Tuning an antibody against a plant dynein light chain

Our target is a dynein light chain from flowering plants (Mesangiospermae): MLEGKALVEDTDMPIKMQIQAMAYASQALDLYDVLDCKSIAAHIKKEFDKKYGNGWQCVVGSNFGCFFTHTKGTFIYFTLETLNFLIFKGASSPPPPPPPPQ

We start from this antibody Fv: VH: EVQLVESGGGLVQPGGSLRLSCAASGFTFSDPYMHWVRQAPGKGLEWVASILTDRGRTSYADSVKGRFTISADTSKNTAYLQMNSLRAEDTAVYYCARATLARDPDDDLVTFIDYWGQGTLVTVSS VL: DIQMTQSPSSLSASVGDRVTITCRASQSIDDYLAWYQQKPGKAPKLLIYSATTLQSGVPSRFSGSRSGTDFTLTISSLQPEDFATYYCQQTIDSLLRTFGQGTKVEIK

HC and LC mark the antibody's heavy and light chains, each numbered sequentially. All effects on binding are estimated from computed structures, and neither has been checked by experiment.

The site is largely helical. At first, HC CDR2 sits by the target's acidic Asp30 and Glu81, while HC CDR3 reaches target Gln27, Glu47, Lys50 and Lys51. The LC covers target Lys16, Ile19, Gln20 and Ala23. Each round builds on the best design so far and is judged against it.

1. We begin with HC D108E, which ranks about the same. The longer CDR3 acid keeps the salt bridge to target Lys51 and adds packing and a hydrogen bond with target Tyr24, to no evident benefit.

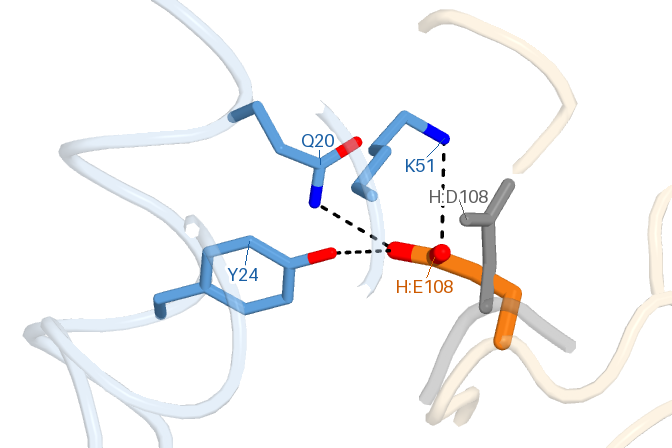
HC D108E near target Tyr24 and Lys51, with the old side chain gray, the new one orange and target residues blue. In every panel, a dashed line is a polar contact in that particular model; some don't hold up in repeat predictions, and the text doesn't count them.

2. HC R55G/D108Q with LC I92Y is predicted to diminish binding. The variant cannot be placed reliably, but glycine cannot reproduce HC Arg55's packing on target Leu31 through Asp33, and glutamine offers target Lys51 no charge. Either might contribute.

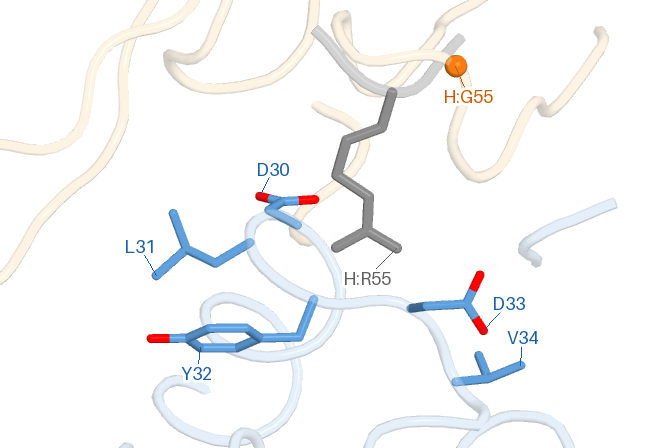
HC R55G beside target Asp30 through Val34.

3. LC D30R leaves the ranking essentially unchanged. This CDR1 position trades its salt bridge to target Lys16 for contacts with target Ile19 and Gln20, while nearing the like charge of target Lys51. Gains and losses plausibly cancel.

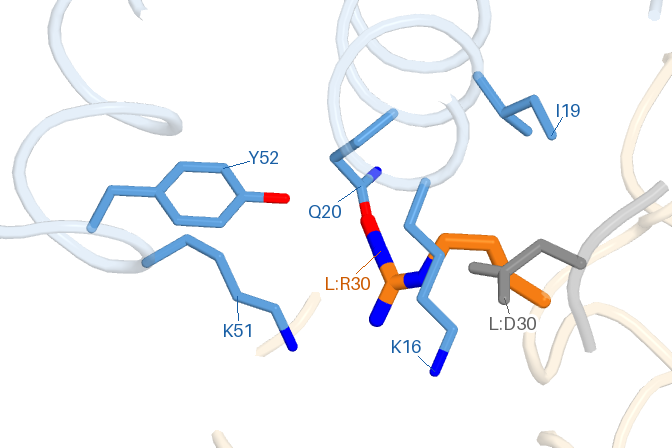
LC D30R among target Lys16, Ile19, Gln20 and Lys51.

4. HC Y33F/L109E with LC D30S ranks far worse. With no dependable pose, we can only infer why: a charge replaces the leucine resting on target Gln27, and serine cannot form a salt bridge with target Lys16.

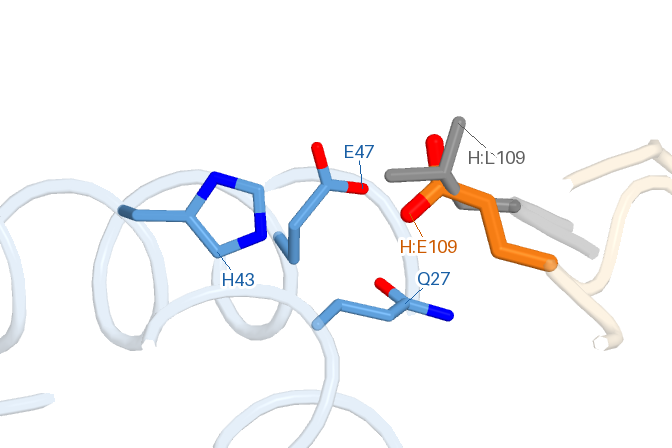
HC L109E with target Gln27, His43 and Glu47.

5. HC L101R/D107P/L109F is expected to be a weaker binder. The original leucines lie against target Leu31 and Gln27, and the aspartate pairs with target Lys50. The new arrangement is uncertain, though proline removes that charge and may distort CDR3.

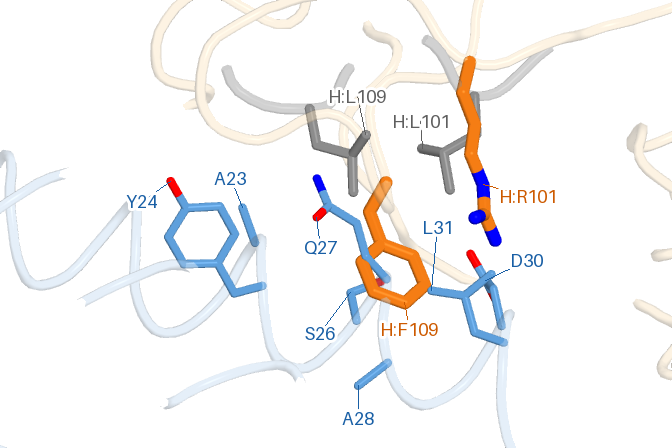
HC L101R/L109F laid onto the earlier pose, near target Gln27, Asp30 and Leu31.

6. LC D93L is predicted to boost binding greatly. The CDR3 aspartate only grazes target Ser26, whereas leucine settles against it and target Ala23. A nonpolar side chain probably suits this helix face better than a charge that must shed water. The pose also shifts, and HC Arg103 moves away from target Lys50's like charge. We carry this replacement forward.

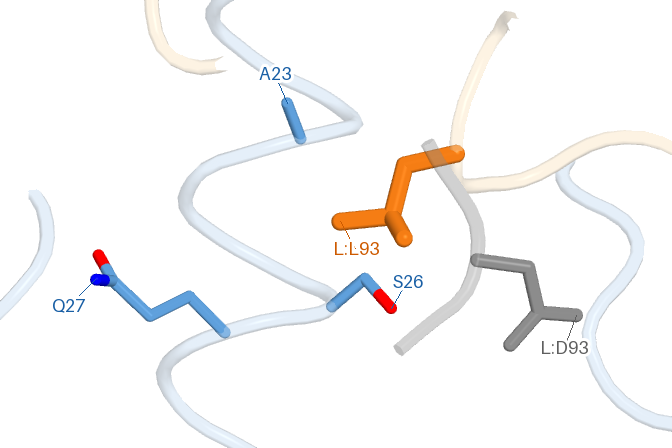
LC D93L beside target Ala23, Ser26 and Gln27.

7. With HC L101Y, the ranking hardly moves. Tyrosine keeps leucine's contact with target Gln27 and adds packing and a hydrogen bond at target Asp30. Extra contacts alone are evidently not enough, and leucine stays.

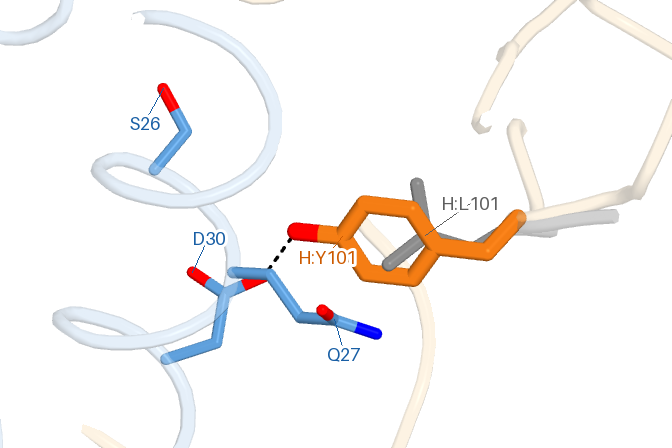
HC L101Y beside target Ser26, Gln27 and Asp30.

8. HC Y33G/R55K/R57K is far inferior by the score. All three original residues engage target Asp30. Afterward the pose shifts, and of their contacts only the salt bridge from HC position 57 to target Glu81 survives. Stripping Asp30 of several partners at once is the likely cost.

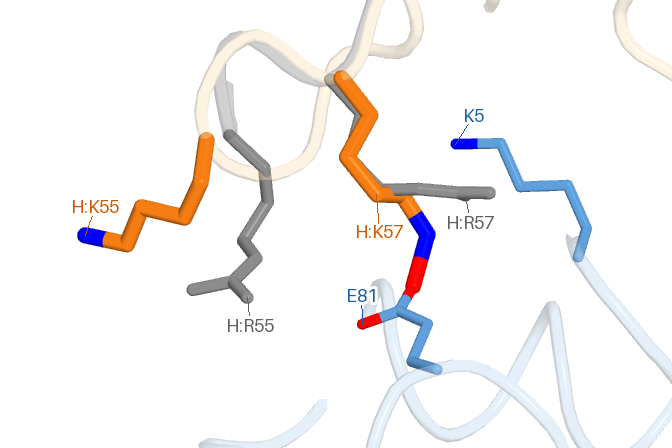
HC R55K/R57K near target Lys5 and Glu81, with the old binder laid onto the new pose.

9. HC L101Y with LC D30G/L95T ranks better, and we keep all three. Tyrosine hydrogen-bonds to target Asp30 and now also to the target Gln27 backbone. Glycine gives up the salt bridge to target Lys16, and LC position 95 remains marginal. Since tyrosine alone was neutral, the gain seems to need at least one LC replacement.

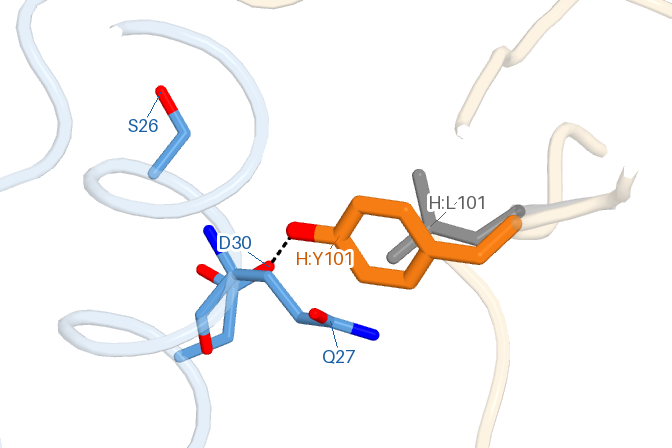
HC L101Y with target Ser26, Gln27 and Asp30.

10. HC L52V makes no appreciable difference to the ranking. The smaller valine still rests on target Asp30 and also meets target Leu2, so either aliphatic residue appears adequate. Leucine stays.

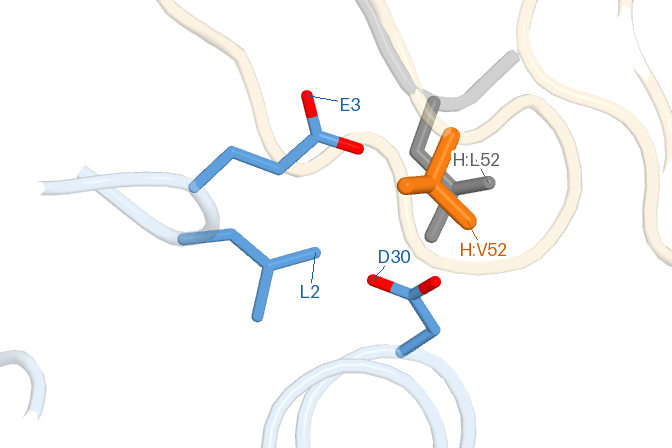
HC L52V near target Leu2, Glu3 and Asp30.

11. HC Y33H/D108E with LC D31N is predicted to diminish binding. Histidine preserves the hydrogen bond to target Asp30, and glutamate still pairs with target Lys51. But target Lys16 loses its salt bridges to LC position 31 and HC positions 106 and 108, which may explain the decline.

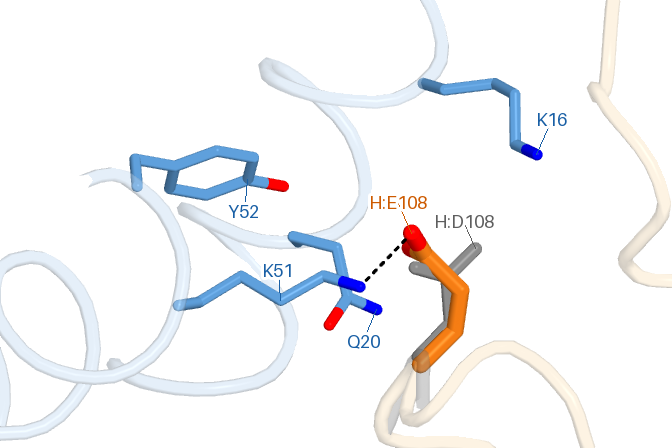
HC D108E among target Lys16, Gln20 and Lys51.

12. LC I92V ranks level with the best design so far and is set aside. Valine lies against target Ile19 as isoleucine does, suggesting that the extra carbon matters little.

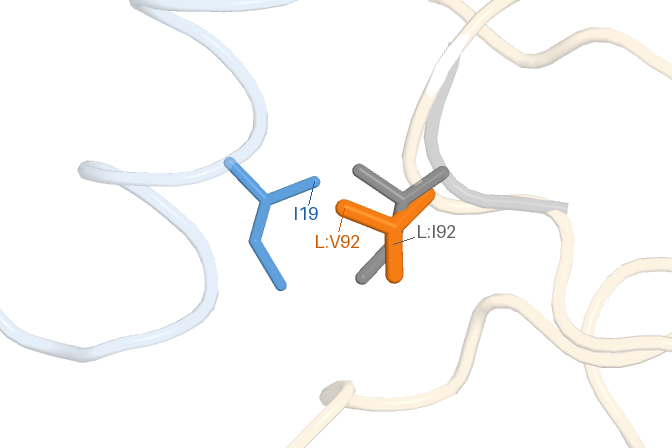
LC I92V beside target Ile19.

13. HC T58I is expected to bind about as well, and threonine stays. Threonine merely brushes target Met1; isoleucine gains a hydrogen bond to target Glu3, but through its backbone, so the new side chain seems to add little.

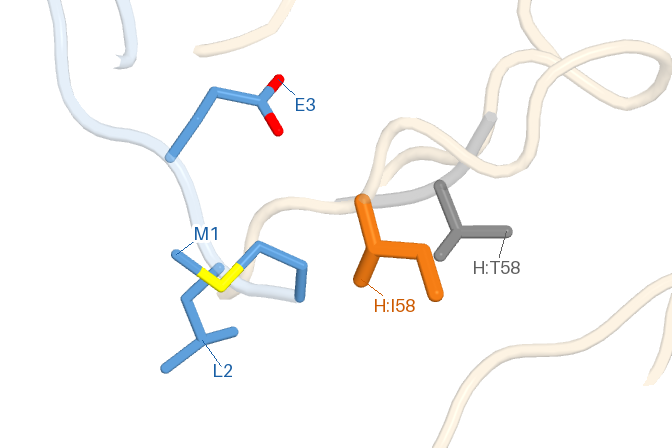
HC T58I near target Met1, Leu2 and Glu3.

14. HC D108E with LC G30L/R97S is expected to be a stronger binder, and all three go forward. Leucine packs against target Lys16, Ile19 and Gln20, where glycine offered almost nothing. Glutamate keeps target Lys51 and hydrogen-bonds to target Tyr24, though it leaves target Lys16 and nears the like charge of target Glu47. LC position 97 loses a faint contact with target Leu2. The pose shifts too, pairing HC Asp107 with target Lys50. The leucine packing is an appealing explanation, but this round does not isolate it.

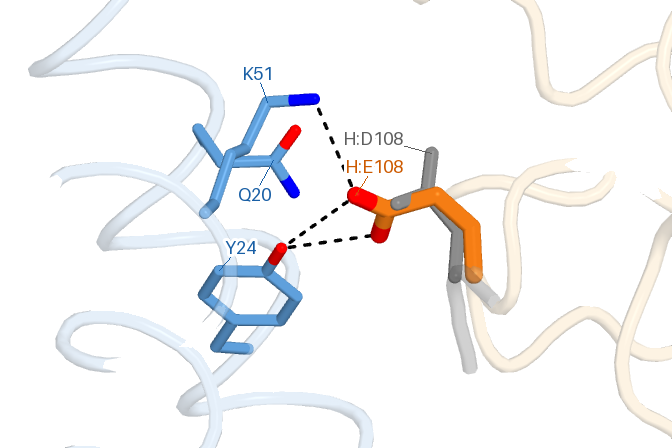
HC D108E near target Gln20, Tyr24 and Lys51, with the old binder laid onto the new pose.

15. HC T58I, tried on this new background, ranks about the same. Neither residue holds a lasting contact with the target, which fits that result.

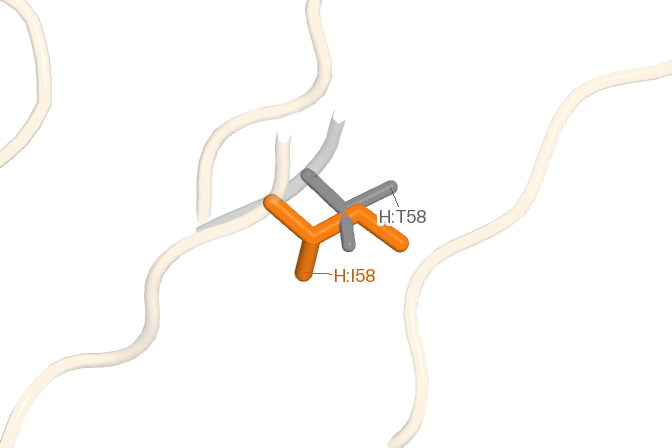
HC T58I, with no target residue close enough to draw.

16. HC R57V leaves predicted binding roughly unchanged. Valine abandons salt bridges to target Asp30 and Glu81 and packing on target Leu29. A new hydrogen bond from HC Arg55 to that leucine's backbone may compensate, but the contacts do not fully explain this tolerance. Arginine stays.

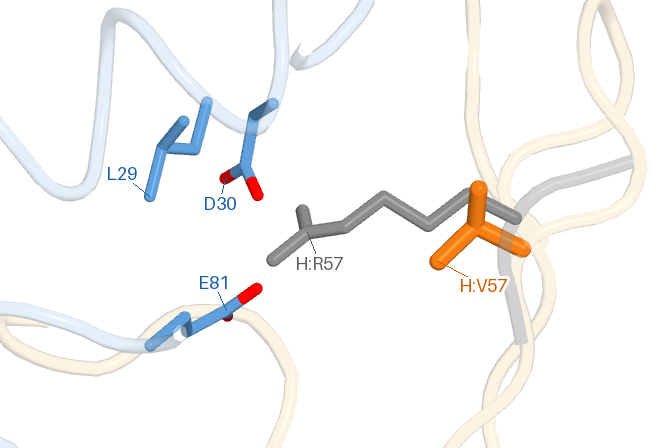
HC R57V with target Leu29, Asp30 and Glu81.

17. HC T58I with LC I92V/L96Y is comparable by the score and is not adopted. Valine loses isoleucine's packing on target Leu2 and Ala23, tyrosine retains contact with target Lys5, and HC Ile58 stays off the target. New hydrogen bonds from HC Arg57 to target Ser26 may offset the loss.

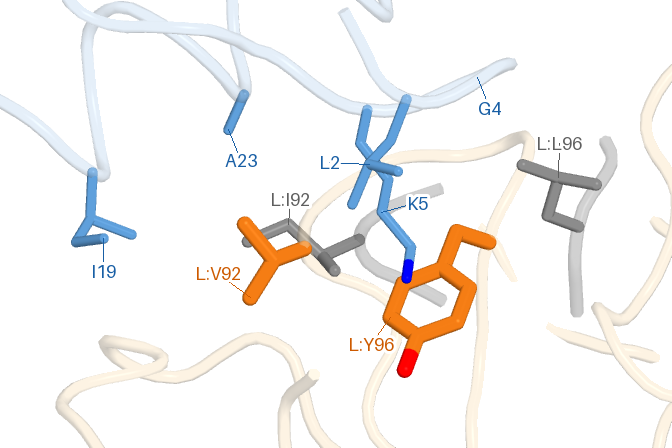
LC I92V/L96Y near target Leu2, Lys5, Ile19 and Ala23.

18. HC Y33H/L109S with LC L96W ranks about the same. Histidine maintains the contacts with target Asp30, and tryptophan covers target Leu2 as well as Lys5. Serine loses leucine's packing on target Gln27 but keeps the backbone hydrogen bond, which may soften the change.

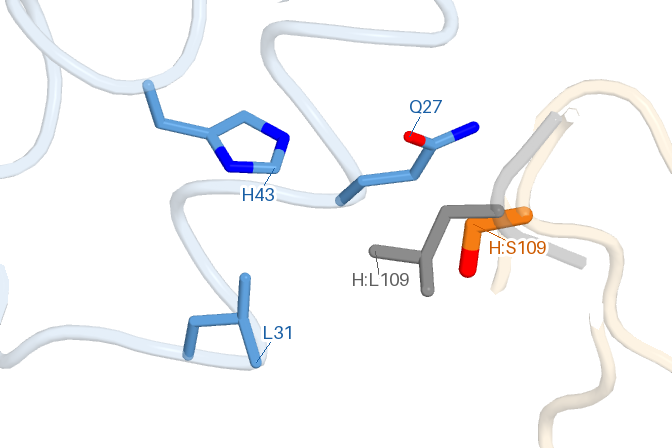
HC L109S with target Gln27, Leu31 and His43.

The best design overall comes from round 14, carries HC L101Y/D108E and LC D30L/D93L/L95T/R97S, and ranks far better than the start: VH: EVQLVESGGGLVQPGGSLRLSCAASGFTFSDPYMHWVRQAPGKGLEWVASILTDRGRTSYADSVKGRFTISADTSKNTAYLQMNSLRAEDTAVYYCARATYARDPDDELVTFIDYWGQGTLVTVSS VL: DIQMTQSPSSLSASVGDRVTITCRASQSILDYLAWYQQKPGKAPKLLIYSATTLQSGVPSRFSGSRSGTDFTLTISSLQPEDFATYYCQQTILSTLSTFGQGTKVEIK

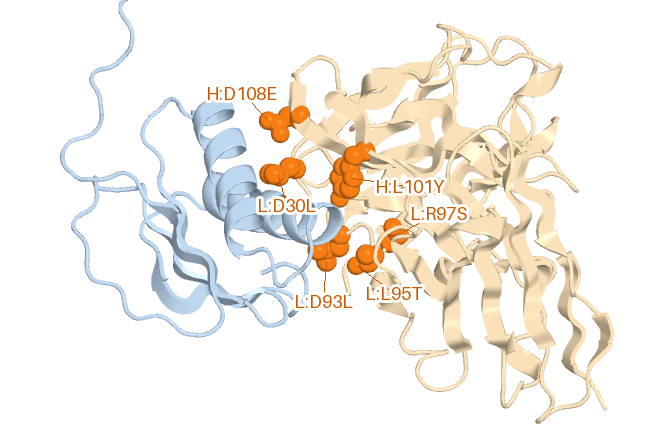
The final complex, with the target pale blue, the binder pale orange and side chains that differ from the start as orange spheres.

So what does this target want? The predictions favor nonpolar LC side chains, most clearly leucine over aspartate at LC 93, the only replacement to improve the ranking by itself. It first meets target Ala23 and Ser26 and ends up on target Leu2 and Lys5. LC Leu30 against target Ile19 and HC Tyr101 against target Gln27 and Asp30 are favored too, though only as parts of combinations.

The predictions also favor hydrogen-bond donors around target Asp30, including HC Tyr33, HC Arg55 and LC Ser94, and matched charges along CDR3: acids at HC 107 and 108 for target Lys50 and Lys51, and HC Arg103 for target Glu47. HC 52, 57 and 58 tolerate the single replacements tried. They argue against removing several partners of target Asp30 together, and against combinations that neutralize the CDR3 acids or put charges at HC 101 or 109, although those rounds cannot pin the blame on any one replacement.